# Side-chain replacements in a minibinder against an XRE family regulator

The starting design was a 94-residue minibinder that rested its third and fourth helices against an XRE family transcriptional regulator from Cyanophyceae.

Target sequence: MNANDLKQDAPEITLESLIETSGKTQRELGIALGVTELTIRNWAKRRKIPRLDNAAALAAELGVSLKTLTRSLQIDVARVPDDTRYPSDD

Starting binder sequence: SARLEFLALKKQGKKVAAASSPKIKKKLKVLDKHLDVFYNYAIAGDTKKAKAAAKKTEKAIDAVADVAPAEGDDSIDLQVYLDKILTFGNDLLQ

Predicted starting complex, target first:
């Protein structure tokens, strides 16, 4: 029901591609998140993985879901369910 | 000025290289060479060649950054130096 179709149909996404699609430079993202440009580059080149707080801020800045951002870091999220037990306030 | 920032980068690079393992030293030497080429084209106003040299400089930064953690050279001083080169390159090409 889940996962397999998404995995096979989805093109590979990378943080580099998300940054390019966003129209923002790595320098601009560094300023927005309060990290160095090199820090952004290290994430984009998959040398380092952002801590969760930075990942959330990065996803927001790029205009993508945290799930999409996590996929762009080459972390398999196909088995992560949509959670209905803990809805957003409002 | 651009010249003063460049000279500061050269001085900082020597300090970082002196503190680095032989493998990182070798990669920093390549980076330093590309930084020189980039700077010379940029101040000469050769935007096309400066952009090409900037890409090679970025690749040389990546070559250092790819191996620095495994060599135990992922120091704050090294990270600061690499970041300053990226920022300098972006600023000078503006």
């Amino acid at each position: 029901m889940n996962a397999n179709d998404l995995k096979q149909d989805a093109p590979e996404i990378t943080l580099e591609s998300l940054i390019e699609t966003s129209g923002k430079t790595q320098r601009e993202l560094g300023i927005a998140l309060g990290v160095t440009e090199l820090t952004i580059r290290n994430w984009a080149k998959r040398r380092k993985i952002p801590r969760l707080d930075n990942a959330a801020a990065l996803a927001a800045e790029l205009g993508v879901s945290l799930k999409t951002l996590t996929r762009s870091l080459q972390i398999d999220v196909a088995r992560v369910p949509d959670d209905t037990r803990y809805p957003s306030d409002d | 000025s651009a010249r003063l920032e460049f000279l500061a980068l050269k001085k900082q690079g020597k300090k970082v290289a002196a503190a680095s393992s032989p493998k990182i030293k070798k990669k920093l030497k390549v980076l330093d060479k590309h930084l020189d080429v980039f700077y010379n084209y940029a101040i000469a106003g050769d935007t096309k060649k400066a952009k090409a040299a900037a890409k090679k400089t970025e690749k040389a930064i990546d070559a250092v950054a790819d191996v620095a953690p495994a060599e135990g050279d992922d120091s704050i001083d090294l990270q600061v130096y690499l970041d300053k080169i990226l920022t300098f390159g972006n600023d000078l090409l503006q």

The structures and binding effects described here were computed, and none was measured.

Helix 3 presented acidic side chains to a basic patch on the target. Glu58 formed a salt bridge with Arg41, Asp62 with Arg41, Lys45 and Arg47, and Asp66 with Arg47, which also lay against the binder's Ala65. Asp74, in the binder's following loop, paired with the target's Lys48.

On helix 4, Gln79, Leu82, Asp83 and Leu86 gathered around the target's Leu38. Hydrogen bonds joined Gln79 to the target's Asn42, Asp83 to the backbone of Glu37 and Leu38, and Asn90 to Glu37. The binder's Asp91 paired with Arg27.

Every replacement was made in the binder, and each candidate was compared with the baseline, the best design up to that point.

## Gln79Phe + Asp91Glu

Gln79Phe + Asp91Glu was predicted to weaken binding. Phenylalanine cannot make glutamine's hydrogen bond to the target's Asn42, and glutamate lengthens the acid facing Arg27. The candidate could not be placed reliably, leaving the responsible change unknown.

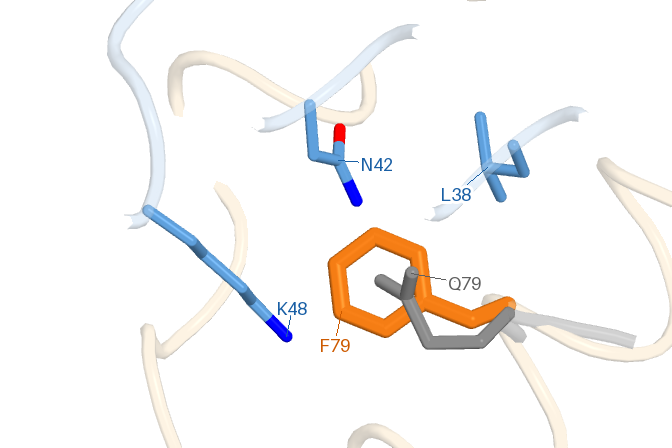
Gln79Phe near the target's Leu38, Asn42 and Lys48, with the old side chain gray, the new one orange and target residues blue. Here and below, any dashes link polar atoms that lie close in one sampled model; a bond that most other predictions lack is treated as absent in the text.

## Gln79Glu + Leu86Phe

Gln79Glu + Leu86Phe was computed to be unfavorable. It put a charge beside the target's Leu38 and a bulky ring where leucine had fitted against Glu37 and Leu38. Either might disturb the fit, but the binding geometry was uncertain.

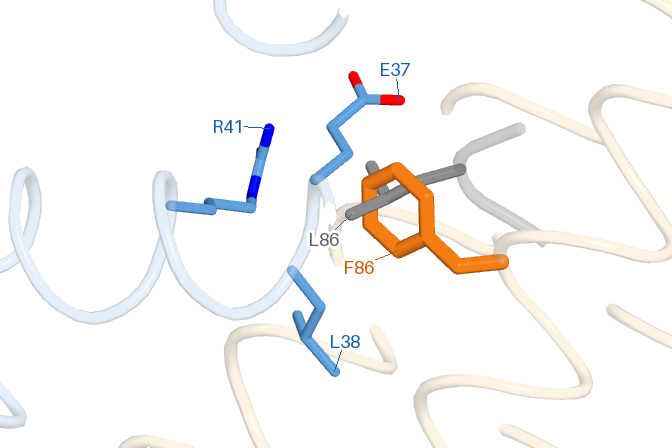
Leu86Phe with the target's Glu37, Leu38 and Arg41.

## Leu86Lys

Leu86Lys was predicted to destabilize the complex severely. No dependable arrangement emerged. Lysine probably suited the site poorly because it brought positive charge to a greasy contact with the target's Leu38, close to the positive Arg41.

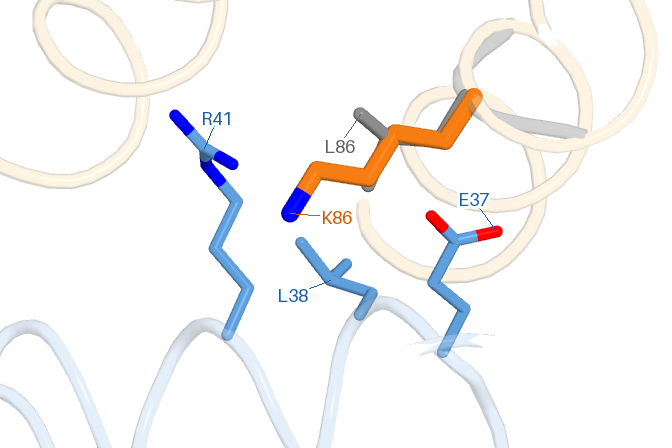
Leu86Lys, overlaid on the earlier pose, with the target's Glu37, Leu38 and Arg41.

## Leu82Ser + Leu86Met

With Leu82Ser + Leu86Met, the modelled interaction got weaker. Both leucines had covered the target's Leu38. Small, polar serine and flexible methionine may have covered it less well, although the pose was too doubtful to show this.

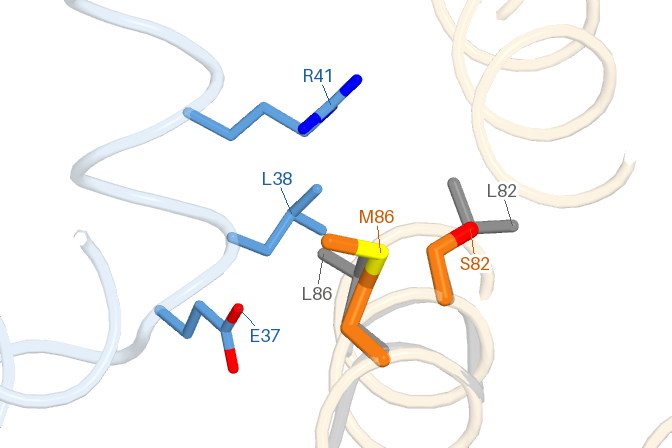
Leu82Ser + Leu86Met, superimposed on the earlier pose, beside the target's Glu37, Leu38 and Arg41.

## Pro69Leu

Pro69Leu was predicted to strengthen binding greatly. Proline had made no lasting contact, whereas leucine lay against the target's Arg47. Arginine has a hydrocarbon stem that a nonpolar neighbor can cover, and removing proline may also have steadied helix 3.

The gain came even though the binder's Asp74 lost its salt bridge to Lys48, and Gln79 drew away from Leu38 and Asn42. This candidate became the baseline, with its Glu58 now only grazing the target's Arg41.

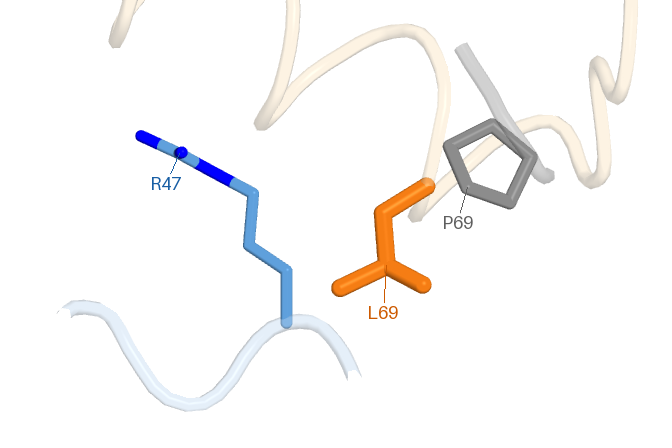
Pro69Leu beside the target's Arg47.

## Glu58Asp + Leu82Gln

Glu58Asp + Leu82Gln gave a predicted loss. The shorter acid still only brushed the target's Arg41. Gln82 kept the contact with Leu38, and the binder's Gln79 regained it, but a polar amide may be a poorer partner there than leucine.

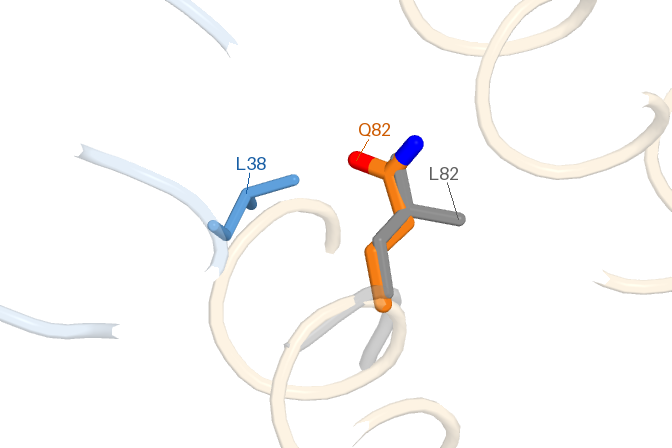
Leu82Gln against the target's Leu38.

## Glu58Lys

Glu58Lys was computed to be strongly unfavorable, and the binder's placement became unreliable. Although glutamate had made little direct contact with the target's Arg41, charge acts at a distance, so the reversal plausibly turned attraction into repulsion.

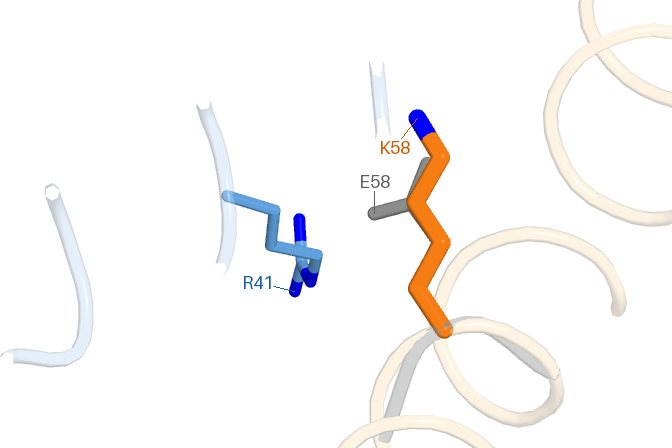
Glu58Lys, laid over the earlier pose, near the target's Arg41.

## Leu69Ile + Gln79Phe

The modelled interaction weakened with Leu69Ile + Gln79Phe. Isoleucine still met the target's Arg47, and phenylalanine settled against Leu38, which glutamine had only skimmed. These contacts did not explain the loss, though isoleucine's branching near the backbone suits helices less well.

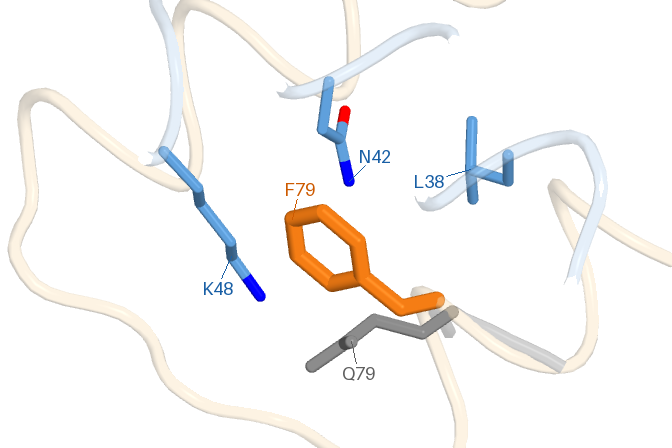
Gln79Phe with the target's Leu38, Asn42 and Lys48.

## Asp62Glu + Asn90Tyr

Asp62Glu + Asn90Tyr was predicted to destabilize the complex. The longer acid kept the salt bridges to the target's Arg41 and Arg47 but lost Lys45. Tyrosine stayed against Arg27 without asparagine's hydrogen bond to Glu37.

The binder's Asp83 also lost its bond to the Glu37 backbone, and Asp91 parted from Arg27. Renewed contacts from Gln79 to Leu38 and Asn42 apparently did not compensate.

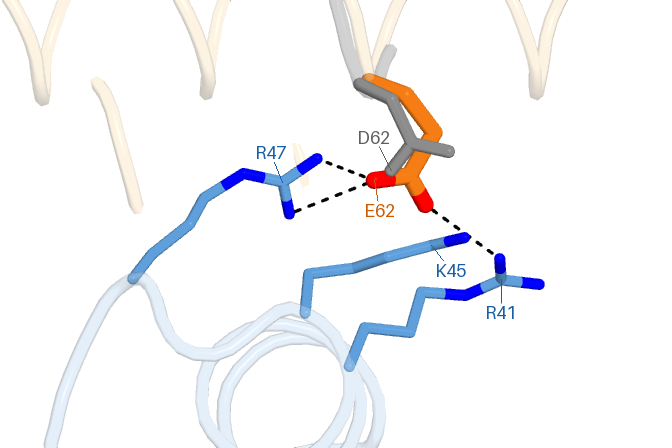
Asp62Glu among the target's Arg41, Lys45 and Arg47.

## Asp91Tyr

Asp91Tyr left predicted binding essentially unchanged, and the baseline was kept. The salt bridge to the target's Arg27 disappeared, and tyrosine found no steady partner. That bridge seemed dispensable, as ion pairs exposed to water often are.

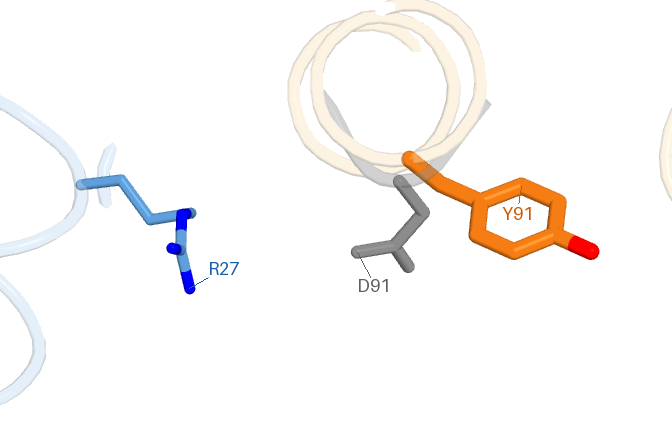
Asp91Tyr near the target's Arg27.

## Glu58Phe + Ala65Asn

A large predicted loss followed Glu58Phe + Ala65Asn. Phenylalanine removed the negative charge near the target's Arg41 while hardly reaching it. Asparagine met Arg47 as alanine had, but its bulk may have shifted the binder: Leu69 left Arg47 and Leu82 left Leu38. New contacts from the binder's Leu86 to Arg41 and Thr87 to Glu37 did not make up the difference.

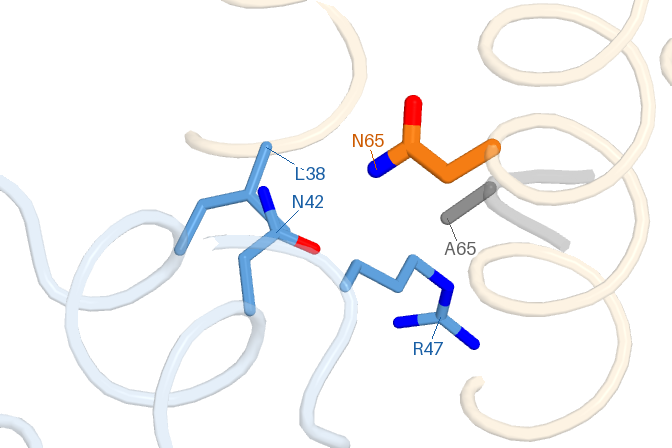
Ala65Asn with the target's Leu38, Asn42 and Arg47.

## Leu69Glu + Asp83Leu

Leu69Glu + Asp83Leu was predicted to weaken binding sharply and left the pose unresolved. Glutamate replaced the nonpolar cover on the target's Arg47, while leucine could not accept aspartate's hydrogen bonds from the Glu37 and Leu38 backbone. Either change could have been costly.

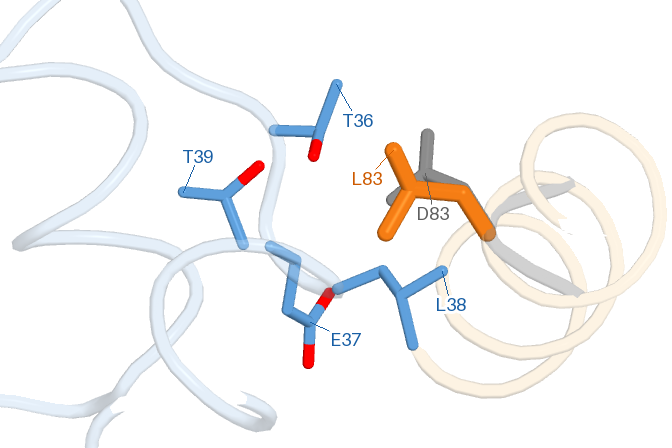
Asp83Leu, placed on the earlier pose, with the target's Thr36, Glu37, Leu38 and Thr39.

## Glu58Asp + Ile61Met

Glu58Asp + Ile61Met was computed to be unfavorable. Position 58 remained at the fringe of the target's Arg41, and methionine gave up isoleucine's faint touch on Leu38. Such small contact changes offered no clear explanation.

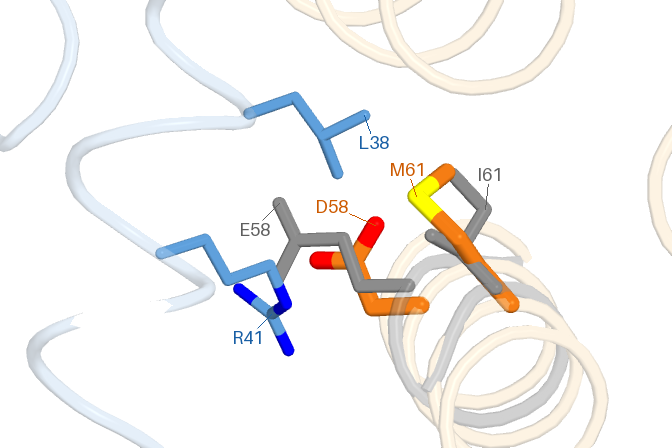
Glu58Asp + Ile61Met near the target's Leu38 and Arg41.

## Leu86Ala

Leu86Ala made the modelled interaction much weaker, with no trustworthy pose. A methyl group probably could not fill leucine's space against the target's Glu37 and Leu38. Together with the lysine result, this suggested that the site needed both bulk and nonpolar character.

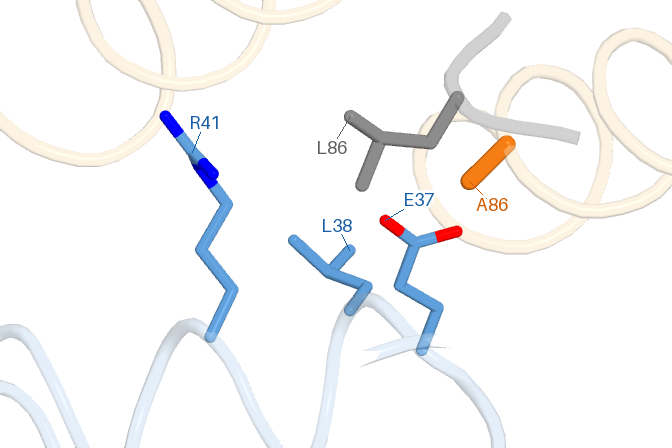
Leu86Ala beside the target's Glu37, Leu38 and Arg41.

## Gly89Asn

Gly89Asn was computed to be roughly neutral and was not adopted. Neither residue made a sustained contact with the target.

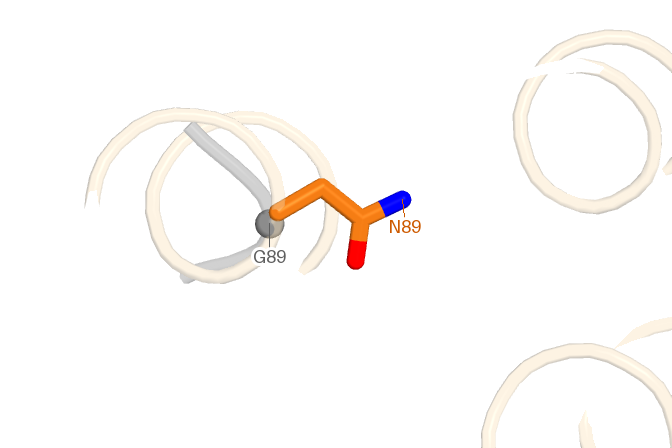
Gly89Asn, with no target residue close enough to draw.

## Leu4Lys

Predicted binding hardly moved with Leu4Lys, so the baseline stood. This helix 1 position lay away from the interface, which probably explains why a positive charge was tolerated here.

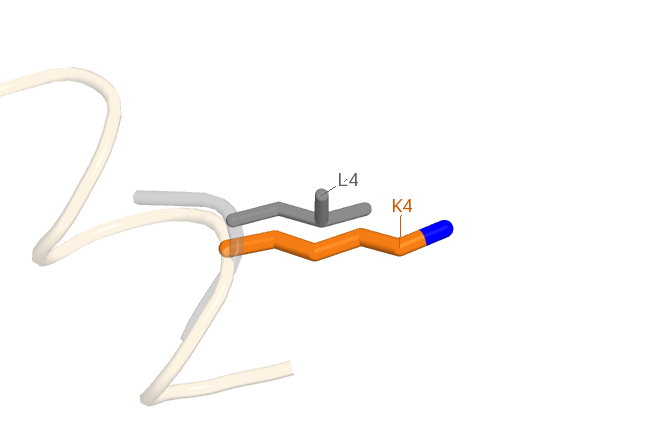
Leu4Lys, with no target residue in drawing range.

## Gly89Asn + Asn90Ser

Gly89Asn + Asn90Ser gave a predicted gain and became the baseline. Asn89 still had no steady target contact, while serine preserved both the contact with the target's Arg27 and the hydrogen bond to Glu37. The binder's Leu86 now also reached Arg41, and Thr87 met Arg27, although Asp62 lay less snugly against Arg47.

The smaller serine may have let helix 4 settle closer. Since Gly89Asn alone had been neutral, the gain pointed to serine, either by itself or in combination with Asn89.

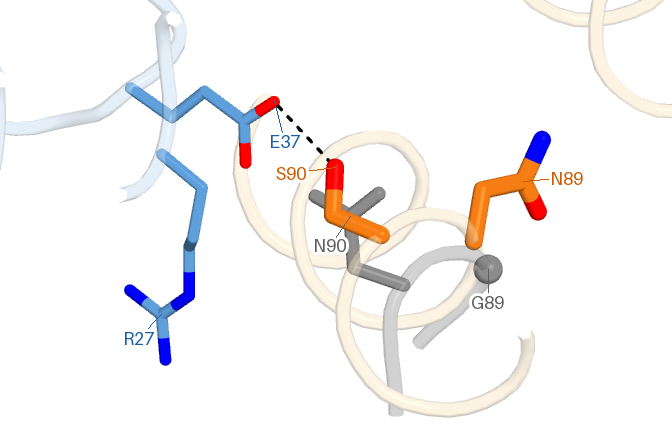
Gly89Asn + Asn90Ser with the target's Arg27 and Glu37.

## The resulting design

The best design carried Pro69Leu + Gly89Asn + Asn90Ser. It was predicted to bind far more strongly than the starting design, with a confidently modelled interface.

Final binder sequence: SARLEFLALKKQGKKVAAASSPKIKKKLKVLDKHLDVFYNYAIAGDTKKAKAAAKKTEKAIDAVADVALAEGDDSIDLQVYLDKILTFNSDLLQ

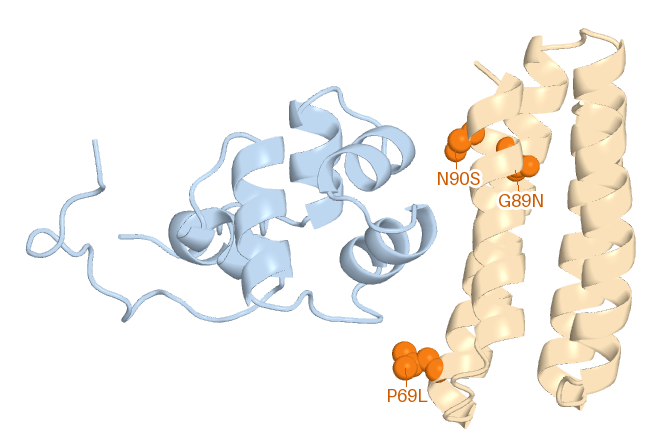
The whole final complex, with the target pale blue, the binder pale orange and the side chains that differ from the start as orange spheres.

## What this target wants from a binder

Against the target's Arg41, Lys45 and Arg47, the predictions favored an acidic helix 3, with Asp62 and Asp66 forming salt bridges and Glu58 nearby. Small Ala65 and nonpolar Leu69 covered Arg47, and the latter brought the largest predicted gain.

Around the target's Leu38, they favored Leu82 and especially Leu86, with Asp83 accepting hydrogen bonds from the backbone. The support for Asp62, Ala65, Leu82 and Asp83 came from their contacts and from paired replacements, and Asp66 was never varied. Near Arg27 and Glu37, the preferred arrangement was a small hydrogen-bonding serine at binder position 90, alongside Thr87 and Asn89.

The clearest changes to avoid were lysine at binder position 58 or 86 and alanine at 86, while positions 4, 89 and 91 tolerated the single replacements tried.